Target, a cyclic nucleotide-binding domain-containing protein from an Acidobacteriota bacterium: MLTVLEKVEILQKVPLFRDVPTESLARIAAIAQEVALEPRKVLYKENAAADTMFVVLEGEISLVANGQERQKLGPHRVAGALALLASTPQPESAVALLPTVALEIDQQEFHDVMADDFNVTRGILRAVIRQMSAESQG
Starting nanobody: EVQLVESGGGLVQPGGSLRLSCVGSGRTDSVYVRGWYRQAPGQEPEFLARIWRTGLAFYADSVKGRFTISRDLAKSTVYLQMDYLKPEDTAVYYCNAVDARTRTEAWGQGTQVTVSS

Folding the sequences together gives this model.
Amino acid sequence: MLTVLEKVEILQKVPLFRDVPTESLARIAAIAQEVALEPRKVLYKENAAADTMFVVLEGEISLVANGQERQKLGPHRVAGALALLASTPQPESAVALLPTVALEIDQQEFHDVMADDFNVTRGILRAVIRQMSAESQG
Amino acid sequence: EVQLVESGGGLVQPGGSLRLSCVGSGRTDSVYVRGWYRQAPGQEPEFLARIWRTGLAFYADSVKGRFTISRDLAKSTVYLQMDYLKPEDTAVYYCNAVDARTRTEAWGQGTQVTVSS
């Protein structure tokens, strides 16, 4: 079982959380639960409600839309974050490809953390804006 | 390349205990998870237990509470402690390792466990 400190160290490596201060990451770590996923486990389906997101610790998750793999997510990547933040349906299914261990974060608990600590919200906003800027320079 | 060798199998009476060992050698530094499976004749392989590099362990419901996976990182060895053994646990037991770099599995050759009165 991972300690809160160990979870914070993992979350610091996640691009979405790059600009979130360490004290605020501890609040995210407190709601994150470890889950083990066997190969072929479906984490969520395309068009489903965005109830959770998953931070990969070890292993690999495939994101699939319209029968096609869109990308593979390895350690420190997040499945389902944008749909969770926007409260929109998932644009892709997520499926474990290898034995995978991840941190599962519930939407409602994450929204509560964002509401209670603006440093979380601001850090995530900065990360999303950075990602949007990088994509528009293509 | 990762090579795995199981040991510790044998004949044991119902209610008894065995400890299996799986020694890894070769290129083990990118192995992120090790596990145990078993297969009885004419059956599909059955997942039993898995341990990640972080030390997290996961068990199949069929063995939870009776089997314990553990490891010794210095010896590149993973163990399966099997308690309260039943005739239904009779099988060949295999360990495996999943390599993050190659994204492939390595398997041992198996060790026989027979639970018989």

Structures and outcomes alike are computed, not measured: the effect of each mutation is inferred from how a structure prediction model scores the interface. Residues are numbered sequentially along each chain.

## Step 1: Y32V/W52Y

The parent sequence here is the starting nanobody. In CDR1, Tyr32 lies against the target's Glu58 and Gly59, and its side chain hydrogen-bonds to the backbone of the target's Pro99. In CDR2, Trp52 covers Ala36, Glu58, Pro99, Thr100 and Val101 of the target. The mutations put valine at 32 and tyrosine at 52.

The pair is predicted to weaken binding by a large margin, and the parent sequence stays. The model no longer settles on a placement for the nanobody, so no new contacts can be read. Valine has no hydroxyl to replace the hydrogen bond of Tyr32, which may contribute, but the share of each mutation is unknown.

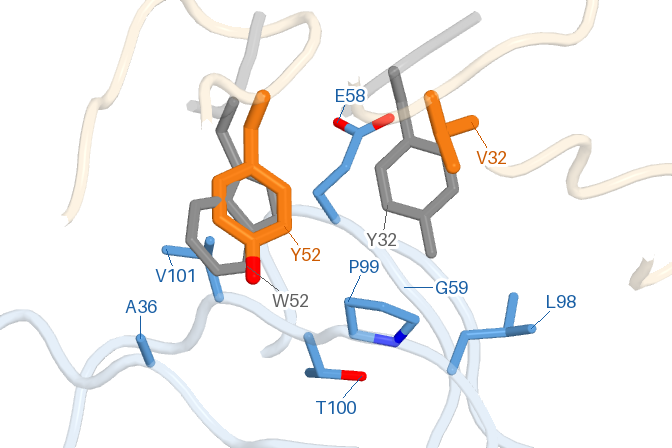
Close-up of Y32V and W52Y, with the old side chains in gray, the new ones in orange and target residues Ala36, Glu58, Gly59, Leu98, Pro99, Thr100 and Val101 in blue. These views use one predicted model apiece and draw its polar contacts as dashes; a bond that most other predictions lack is treated as absent in the text.

## Step 2: W52F/A57K

Trp52 is again the residue touching Ala36, Glu58, Pro99, Thr100 and Val101 of the target; this time it becomes phenylalanine. Ala57, also in CDR2, has no steady contact with the target and becomes lysine.

Computed binding goes up, and the double mutant becomes the parent sequence. Phe52 still packs on the target's Glu58, Pro99, Thr100 and Val101, though not on Ala36, while Lys57 makes no steady contact. A smaller aromatic ring probably suits this surface, but A57K came along with it and the two effects cannot be separated.

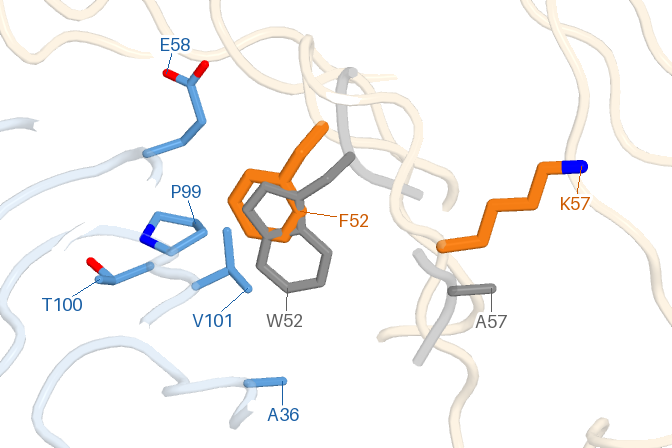
Close-up of W52F and A57K, with target residues Ala36, Glu58, Pro99, Thr100 and Val101.

## Step 3: Y32F/F52L

Tyr32 still holds its place against the target's Glu58 and Gly59, with its hydrogen bond to the Pro99 backbone. Y32F removes only the hydroxyl. F52L swaps the new aromatic ring, which packs on Glu58, Pro99, Thr100 and Val101, for a branched aliphatic chain.

The modelled interaction gets much weaker, so the parent sequence is kept. With no dependable pose, the contacts of the new residues remain unknown. Phenylalanine cannot make tyrosine's hydrogen bond, and leucine lacks a flat ring; either loss could matter here.

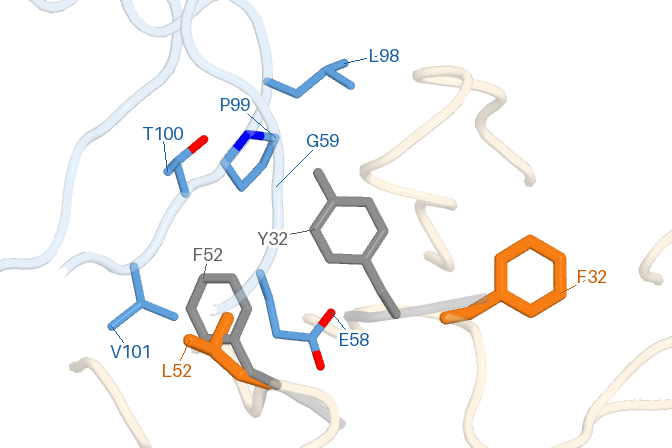
Close-up of Y32F and F52L laid onto the earlier design's pose, with target residues Glu58, Gly59, Leu98, Pro99, Thr100 and Val101.

## Step 4: V33K/L56F

Val33 in CDR1 only grazes the target's Pro99. Leu56 in CDR2 packs on Met1, Leu2 and Val101 of the target. The mutations introduce a charged lysine at 33 and a bulkier, aromatic phenylalanine at 56.

Predicted affinity is far lower, and the parent sequence does not change. The complex is not placed reliably, which leaves the cause open. One possibility is that phenylalanine is too large for the space leucine fills, but the lysine may be equally to blame.

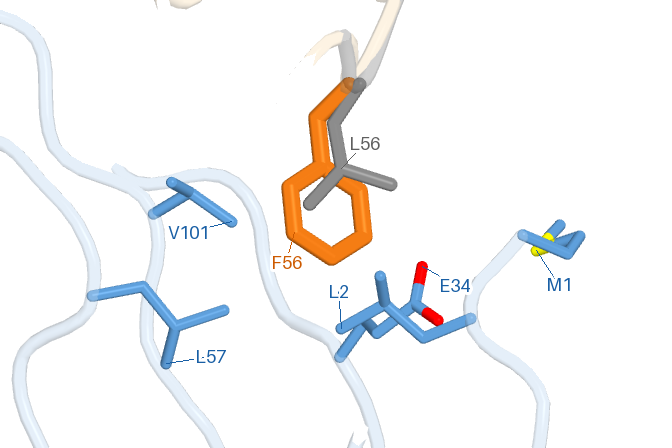
Close-up of L56F laid onto the earlier design's pose, with target residues Met1, Leu2, Glu34, Leu57 and Val101.

## Step 5: F52L/V98F

F52L appears again, now with a different partner. Phe52 packs on the target's Glu58, Pro99, Thr100 and Val101. Val98, in CDR3, packs on Pro99 of the target and becomes the larger phenylalanine.

This combination is predicted to destabilize the complex strongly, and it is not carried forward. Again the model offers no trustworthy pose. Leucine at 52 now appears in two heavily weakened variants, which fits a need for an aromatic ring there, although neither tests it alone.

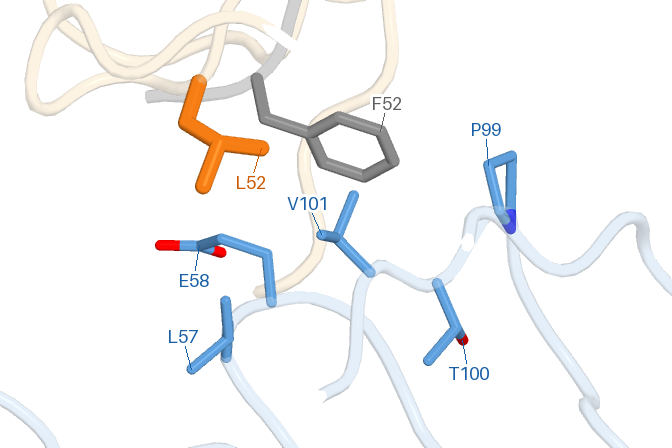
Close-up of F52L, with target residues Leu57, Glu58, Pro99, Thr100 and Val101.

## Step 6: F58N/R103K

Phe58 in CDR2 packs on the target's Ala36 and Val101. Arg103 in CDR3 forms a salt bridge with Glu60 and touches Leu98, but also lies close to Lys72, a target residue of like charge. The mutations bring in a polar asparagine and a shorter, still positive lysine.

The pair is predicted to strengthen binding and becomes the parent sequence. Asn58 keeps Ala36 and gains a hydrogen bond to the target's Glu38. Lys103 keeps Glu60 and Leu98 without crowding Lys72. Nearby, Phe52 moves its packing from Glu58 to Ala36. The new hydrogen bond and the eased repulsion are both plausible reasons, and the model does not separate them.

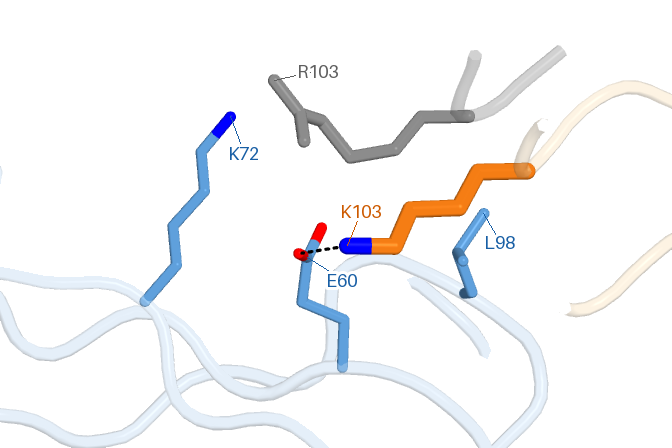
Close-up of R103K, with target residues Glu60, Lys72 and Leu98.

## Step 7: L56V/A100R

In the new parent sequence, Leu56 packs on the target's Glu34, Val35, Ala36 and Val101. Ala100 in CDR3 just brushes Glu58. Leucine is trimmed to valine, and alanine becomes a long, positively charged arginine.

Computed binding goes down, plainly but not drastically, and the parent sequence remains. Val56 keeps only Glu34 and Val101, and Arg100 does no more than brush Glu58. Nearby, Thr54 of the nanobody loses its contact with Leu2 and its hydrogen bond to Glu34. The shorter valine probably fills the site less well, though A100R may also play a part.

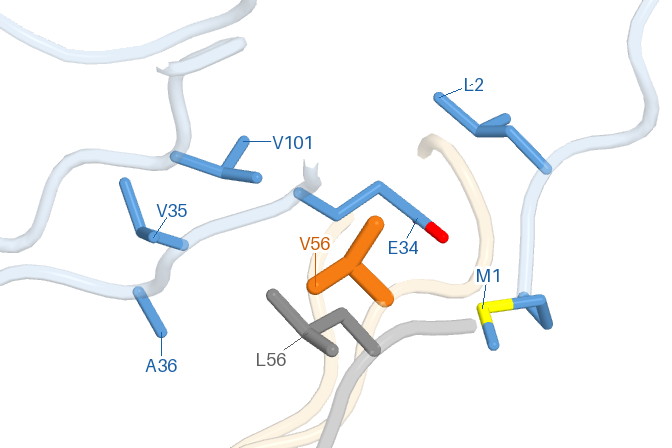
Close-up of L56V, with target residues Met1, Leu2, Glu34, Val35, Ala36 and Val101.

## Step 8: S30R/L56V

L56V returns, replacing the same leucine contacts with Glu34, Val35, Ala36 and Val101 of the target. Its companion is S30R in CDR1, at a position with no steady target contact.

Predicted affinity is again lower, by a plain margin, and the mutations are dropped. Val56 once more retains only Glu34 and Val101, while Arg30 finds no steady partner. The hydrogen bond from Thr54 to Glu34 and the salt bridge from Lys103 to Glu60 both disappear. With two different partners giving similar results, the lost leucine bulk looks like the common factor, but this is not proof.

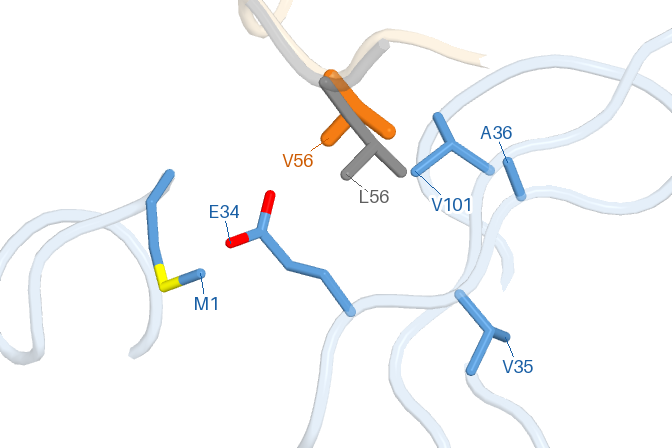
Close-up of L56V, with target residues Met1, Glu34, Val35, Ala36 and Val101.

## Step 9: Y32R/L56A

Tyr32 packs on the target's Glu58 and Gly59 and hydrogen-bonds to the backbone of Pro99; Leu56 packs on Glu34, Val35, Ala36 and Val101. Arginine replaces the first and alanine, smaller still than valine, the second.

The modelled interaction gets much weaker, and the parent sequence stands. No clear arrangement emerges for the new residues. Arginine's charge might have been expected to suit nearby Glu58, but any such gain does not make up for losing tyrosine and most of the leucine side chain together.

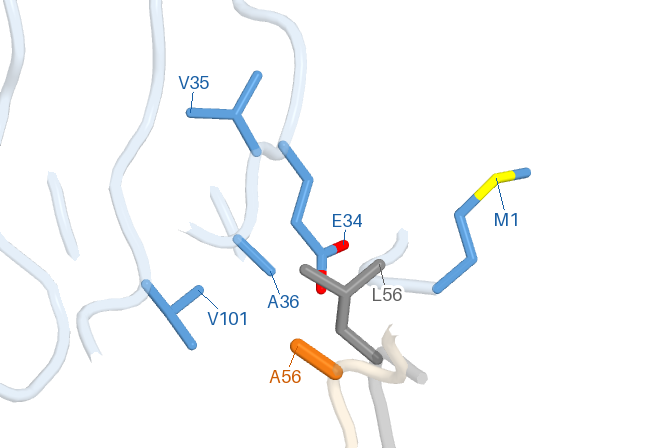
Close-up of L56A, with target residues Met1, Glu34, Val35, Ala36 and Val101.

## Step 10: R50K/F52L

Arg50 in CDR2 forms a salt bridge with the target's Glu38 and packs on Pro99. Phe52 packs on Ala36, Pro99, Thr100 and Val101. R50K keeps the positive charge, while F52L removes the ring.

Binding is predicted to weaken severely, leaving the parent sequence in place. The pose is too uncertain to show whether Lys50 still reaches Glu38. Since the charge at 50 is conserved, the missing ring at 52 is the likelier problem, but arginine may also offer something that lysine does not.

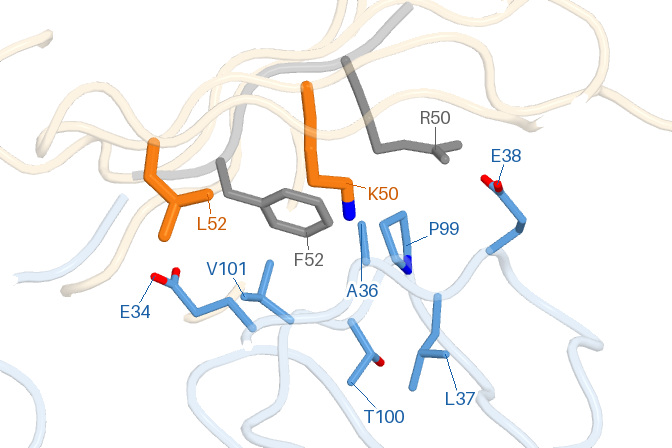
Close-up of R50K and F52L, with target residues Glu34, Ala36, Leu37, Glu38, Pro99, Thr100 and Val101.

## Step 11: F52T/L56D

Phe52, on the target's Ala36, Pro99, Thr100 and Val101, becomes a small, polar threonine. Leu56, on Glu34, Val35, Ala36 and Val101, becomes a negatively charged aspartate.

The complex is predicted to be strongly destabilized, and neither mutation is kept. The model gives no firm placement. Both changes remove greasy surface, and aspartate also brings negative charge to a site beside the target's Glu34, where repulsion is likely.

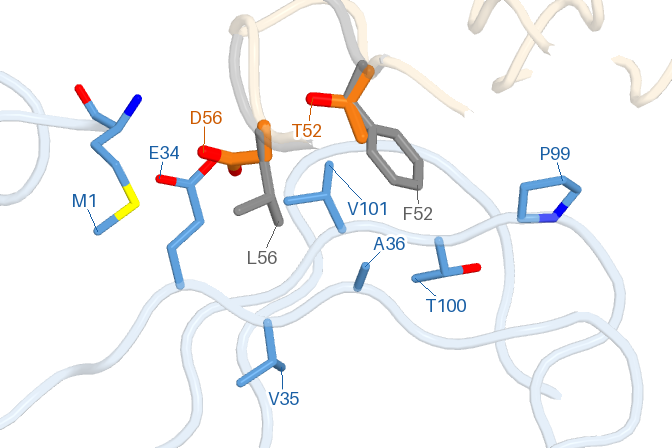
Close-up of F52T and L56D laid onto the earlier design's pose, with target residues Met1, Glu34, Val35, Ala36, Pro99, Thr100 and Val101.

## Step 12: F52W/K103R

These mutations restore the starting residues at two positions. Phe52 packs on the target's Ala36, Pro99, Thr100 and Val101; Lys103 packs on Glu60 and Leu98 and has a salt bridge with Glu60.

Computed binding goes down sharply, and the parent sequence is retained. Here the pose can be read: Trp52 loses Ala36, and Arg103 keeps its salt bridge but again sits near the like-charged Lys72. Nearby contacts also go, including the hydrogen bond from Thr54 to Glu34. Renewed repulsion at Lys72 may contribute, yet the contacts alone do not explain so large a drop.

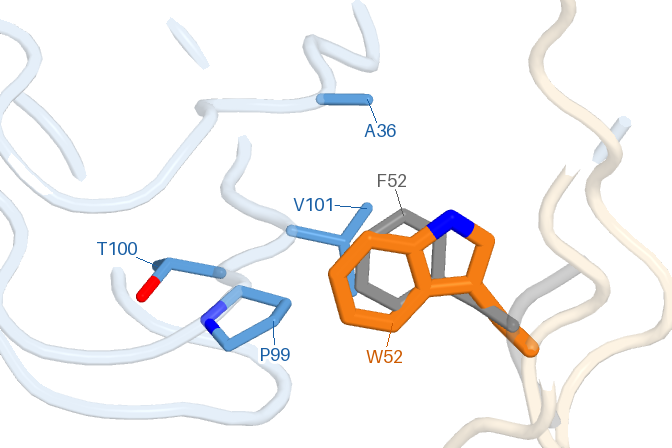
Close-up of F52W, with target residues Ala36, Pro99, Thr100 and Val101.

## Step 13: A100P/K103L

Both mutations fall in CDR3. Ala100 lightly touches the target's Glu58 and becomes the more rigid proline. Lys103, which packs on Glu60 and Leu98 and bridges to Glu60, becomes an uncharged leucine.

Predicted affinity is much lower, so the parent sequence is unchanged. The new contacts cannot be made out. Leucine cannot form the salt bridge with Glu60, a likely cost, though proline could also disturb the loop.

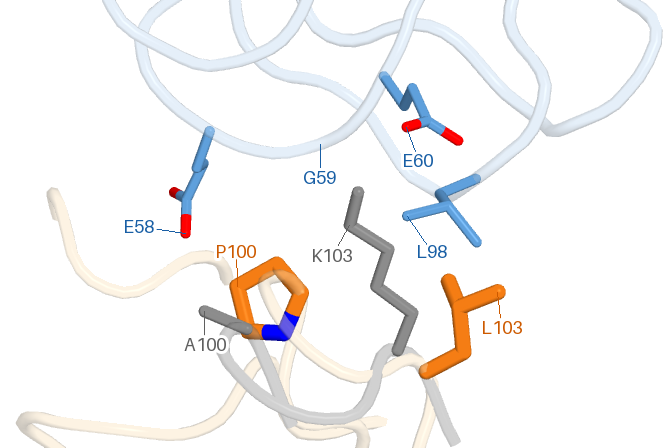
Close-up of A100P and K103L, with target residues Glu58, Gly59, Glu60 and Leu98.

## Step 14: Y32Q/L56V

Tyr32, with its packing on the target's Glu58 and Gly59 and its hydrogen bond to the Pro99 backbone, becomes glutamine. Leu56 becomes valine once more, in place of contacts with Glu34, Val35, Ala36 and Val101.

The variant is predicted to bind far more weakly and is set aside. It has no dependable pose. L56V came with smaller losses beside other partners, so Y32Q probably adds much of the damage: glutamine is polar but has no aromatic ring.

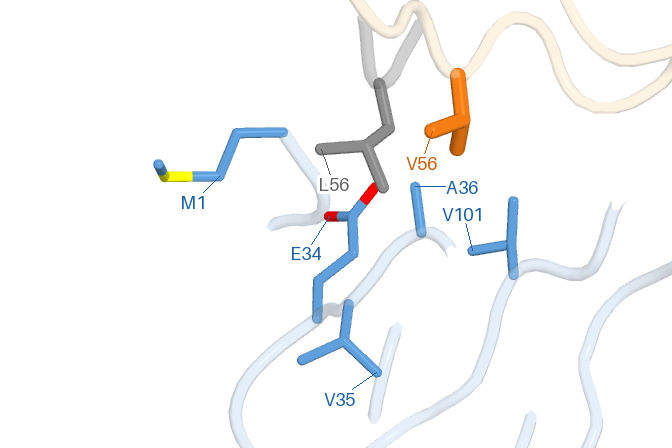
Close-up of L56V, with target residues Met1, Glu34, Val35, Ala36 and Val101.

## Step 15: Y32K/L56N

Lysine replaces Tyr32, the residue on the target's Glu58, Gly59 and Pro99. Asparagine replaces Leu56, which packs on Glu34, Val35, Ala36 and Val101.

The modelled interaction weakens greatly, and the parent sequence continues. No confident contacts can be assigned. Asparagine is polar where leucine offered a greasy surface, and lysine lacks tyrosine's ring; the combined result cannot rank these losses.

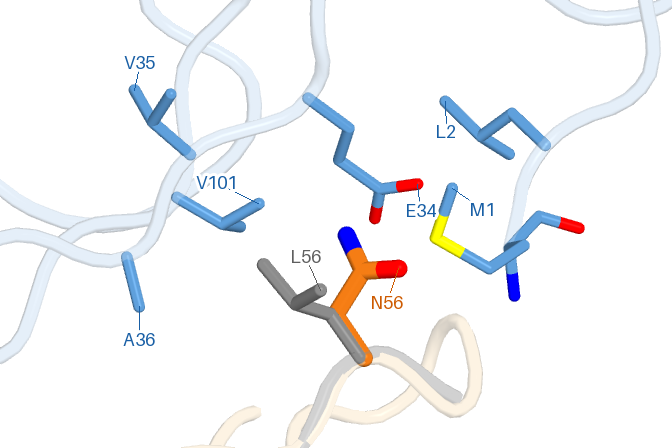
Close-up of L56N laid onto the earlier design's pose, with target residues Met1, Leu2, Glu34, Val35, Ala36 and Val101.

## Step 16: Y32L/T54V

Leucine takes the place of Tyr32 and its contacts with the target's Glu58, Gly59 and Pro99. Thr54 in CDR2, which packs on Leu2 and hydrogen-bonds to Glu34, becomes valine, similar in size but without a hydroxyl.

The pair is predicted to weaken binding by a wide margin and is not adopted. Leu32 merely skims Glu58, Gly59, Leu98 and Pro99, and Val54 packs on Glu58 instead of its former partners. Leu56 also loses Glu34 and Val35. Neither replacement can supply the hydrogen bond of the residue it displaces, a probable shared cause.

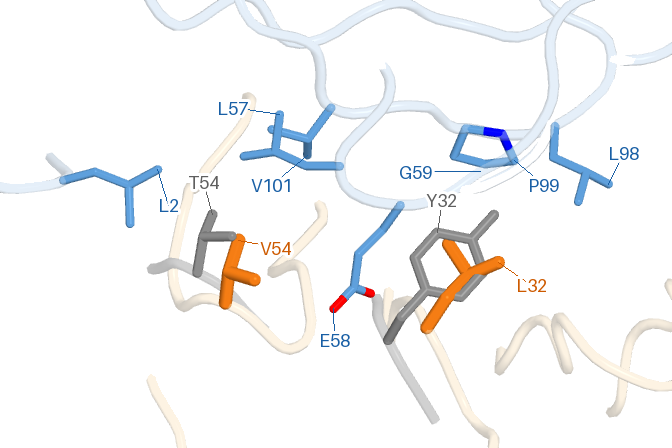
Close-up of Y32L and T54V, with target residues Leu2, Leu57, Glu58, Gly59, Leu98, Pro99 and Val101.

## Step 17: Y32K/F52I

Tyr32, on the target's Glu58, Gly59 and Pro99, becomes lysine. Phe52, on Ala36, Pro99, Thr100 and Val101, becomes isoleucine, which is hydrophobic but not aromatic.

Computed binding falls steeply, and the parent sequence is left as it was. The model commits to no pose. Losing two aromatic rings at once is a reasonable explanation, without showing which matters more.

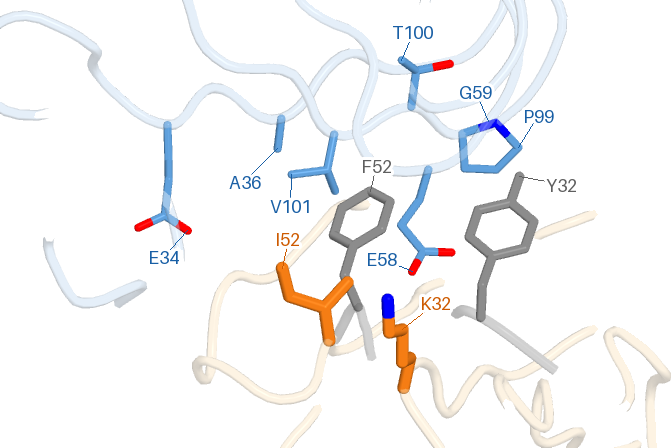
Close-up of Y32K and F52I, with target residues Glu34, Ala36, Glu58, Gly59, Pro99, Thr100 and Val101.

## Best design and what the target asks for

The best design is the parent sequence from step 6. It carries W52F, A57K, F58N and R103K, and its predicted binding is far stronger than the starting nanobody's.

Final nanobody: EVQLVESGGGLVQPGGSLRLSCVGSGRTDSVYVRGWYRQAPGQEPEFLARIFRTGLKNYADSVKGRFTISRDLAKSTVYLQMDYLKPEDTAVYYCNAVDARTKTEAWGQGTQVTVSS

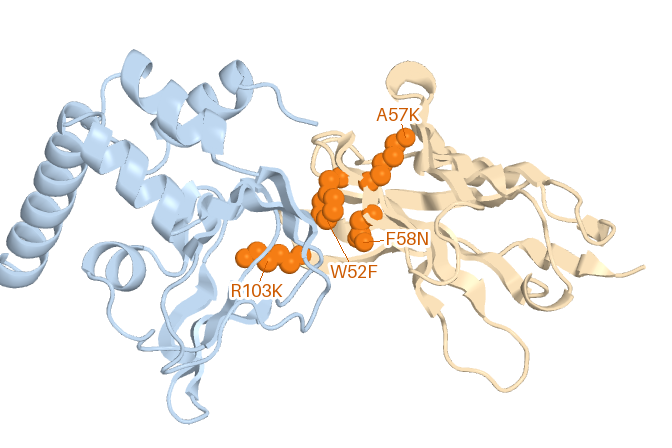
The whole final complex, with the target in pale blue, the binder in pale orange and the side chains that differ from the start as orange spheres.

The predictions favor a binder that combines a greasy, aromatic center with well-placed polar and charged groups. Tyrosine at 32 is the clearest preference: valine, phenylalanine, arginine, glutamine, lysine and leucine all accompany large losses, though always beside a second mutation. Its ring and its hydrogen bond to the Pro99 backbone probably both count.

At 52, phenylalanine is favored against the target's Ala36, Pro99, Thr100 and Val101. Leucine, isoleucine and threonine fare badly in combination, and the larger aromatics are not clearly better. At 56, leucine suits the patch around Val35, Ala36 and Val101; valine goes with smaller losses in two of its three trials, while alanine, asparagine, aspartate and phenylalanine appear only in heavily weakened pairs.

The target's acidic residues call for partners around this center. Arg50 pairs with Glu38, Arg53 with Glu58 and Lys103 with Glu60, while Asn58 and Thr54 hydrogen-bond to Glu38 and Glu34. At 103, a positive charge that stays clear of the target's Lys72 looks best. What to avoid is negative charge near Glu34, and trading the aromatic rings at 32 and 52 for aliphatic or small polar side chains. Because every step changed two residues, these remain preferences drawn from patterns, not isolated effects.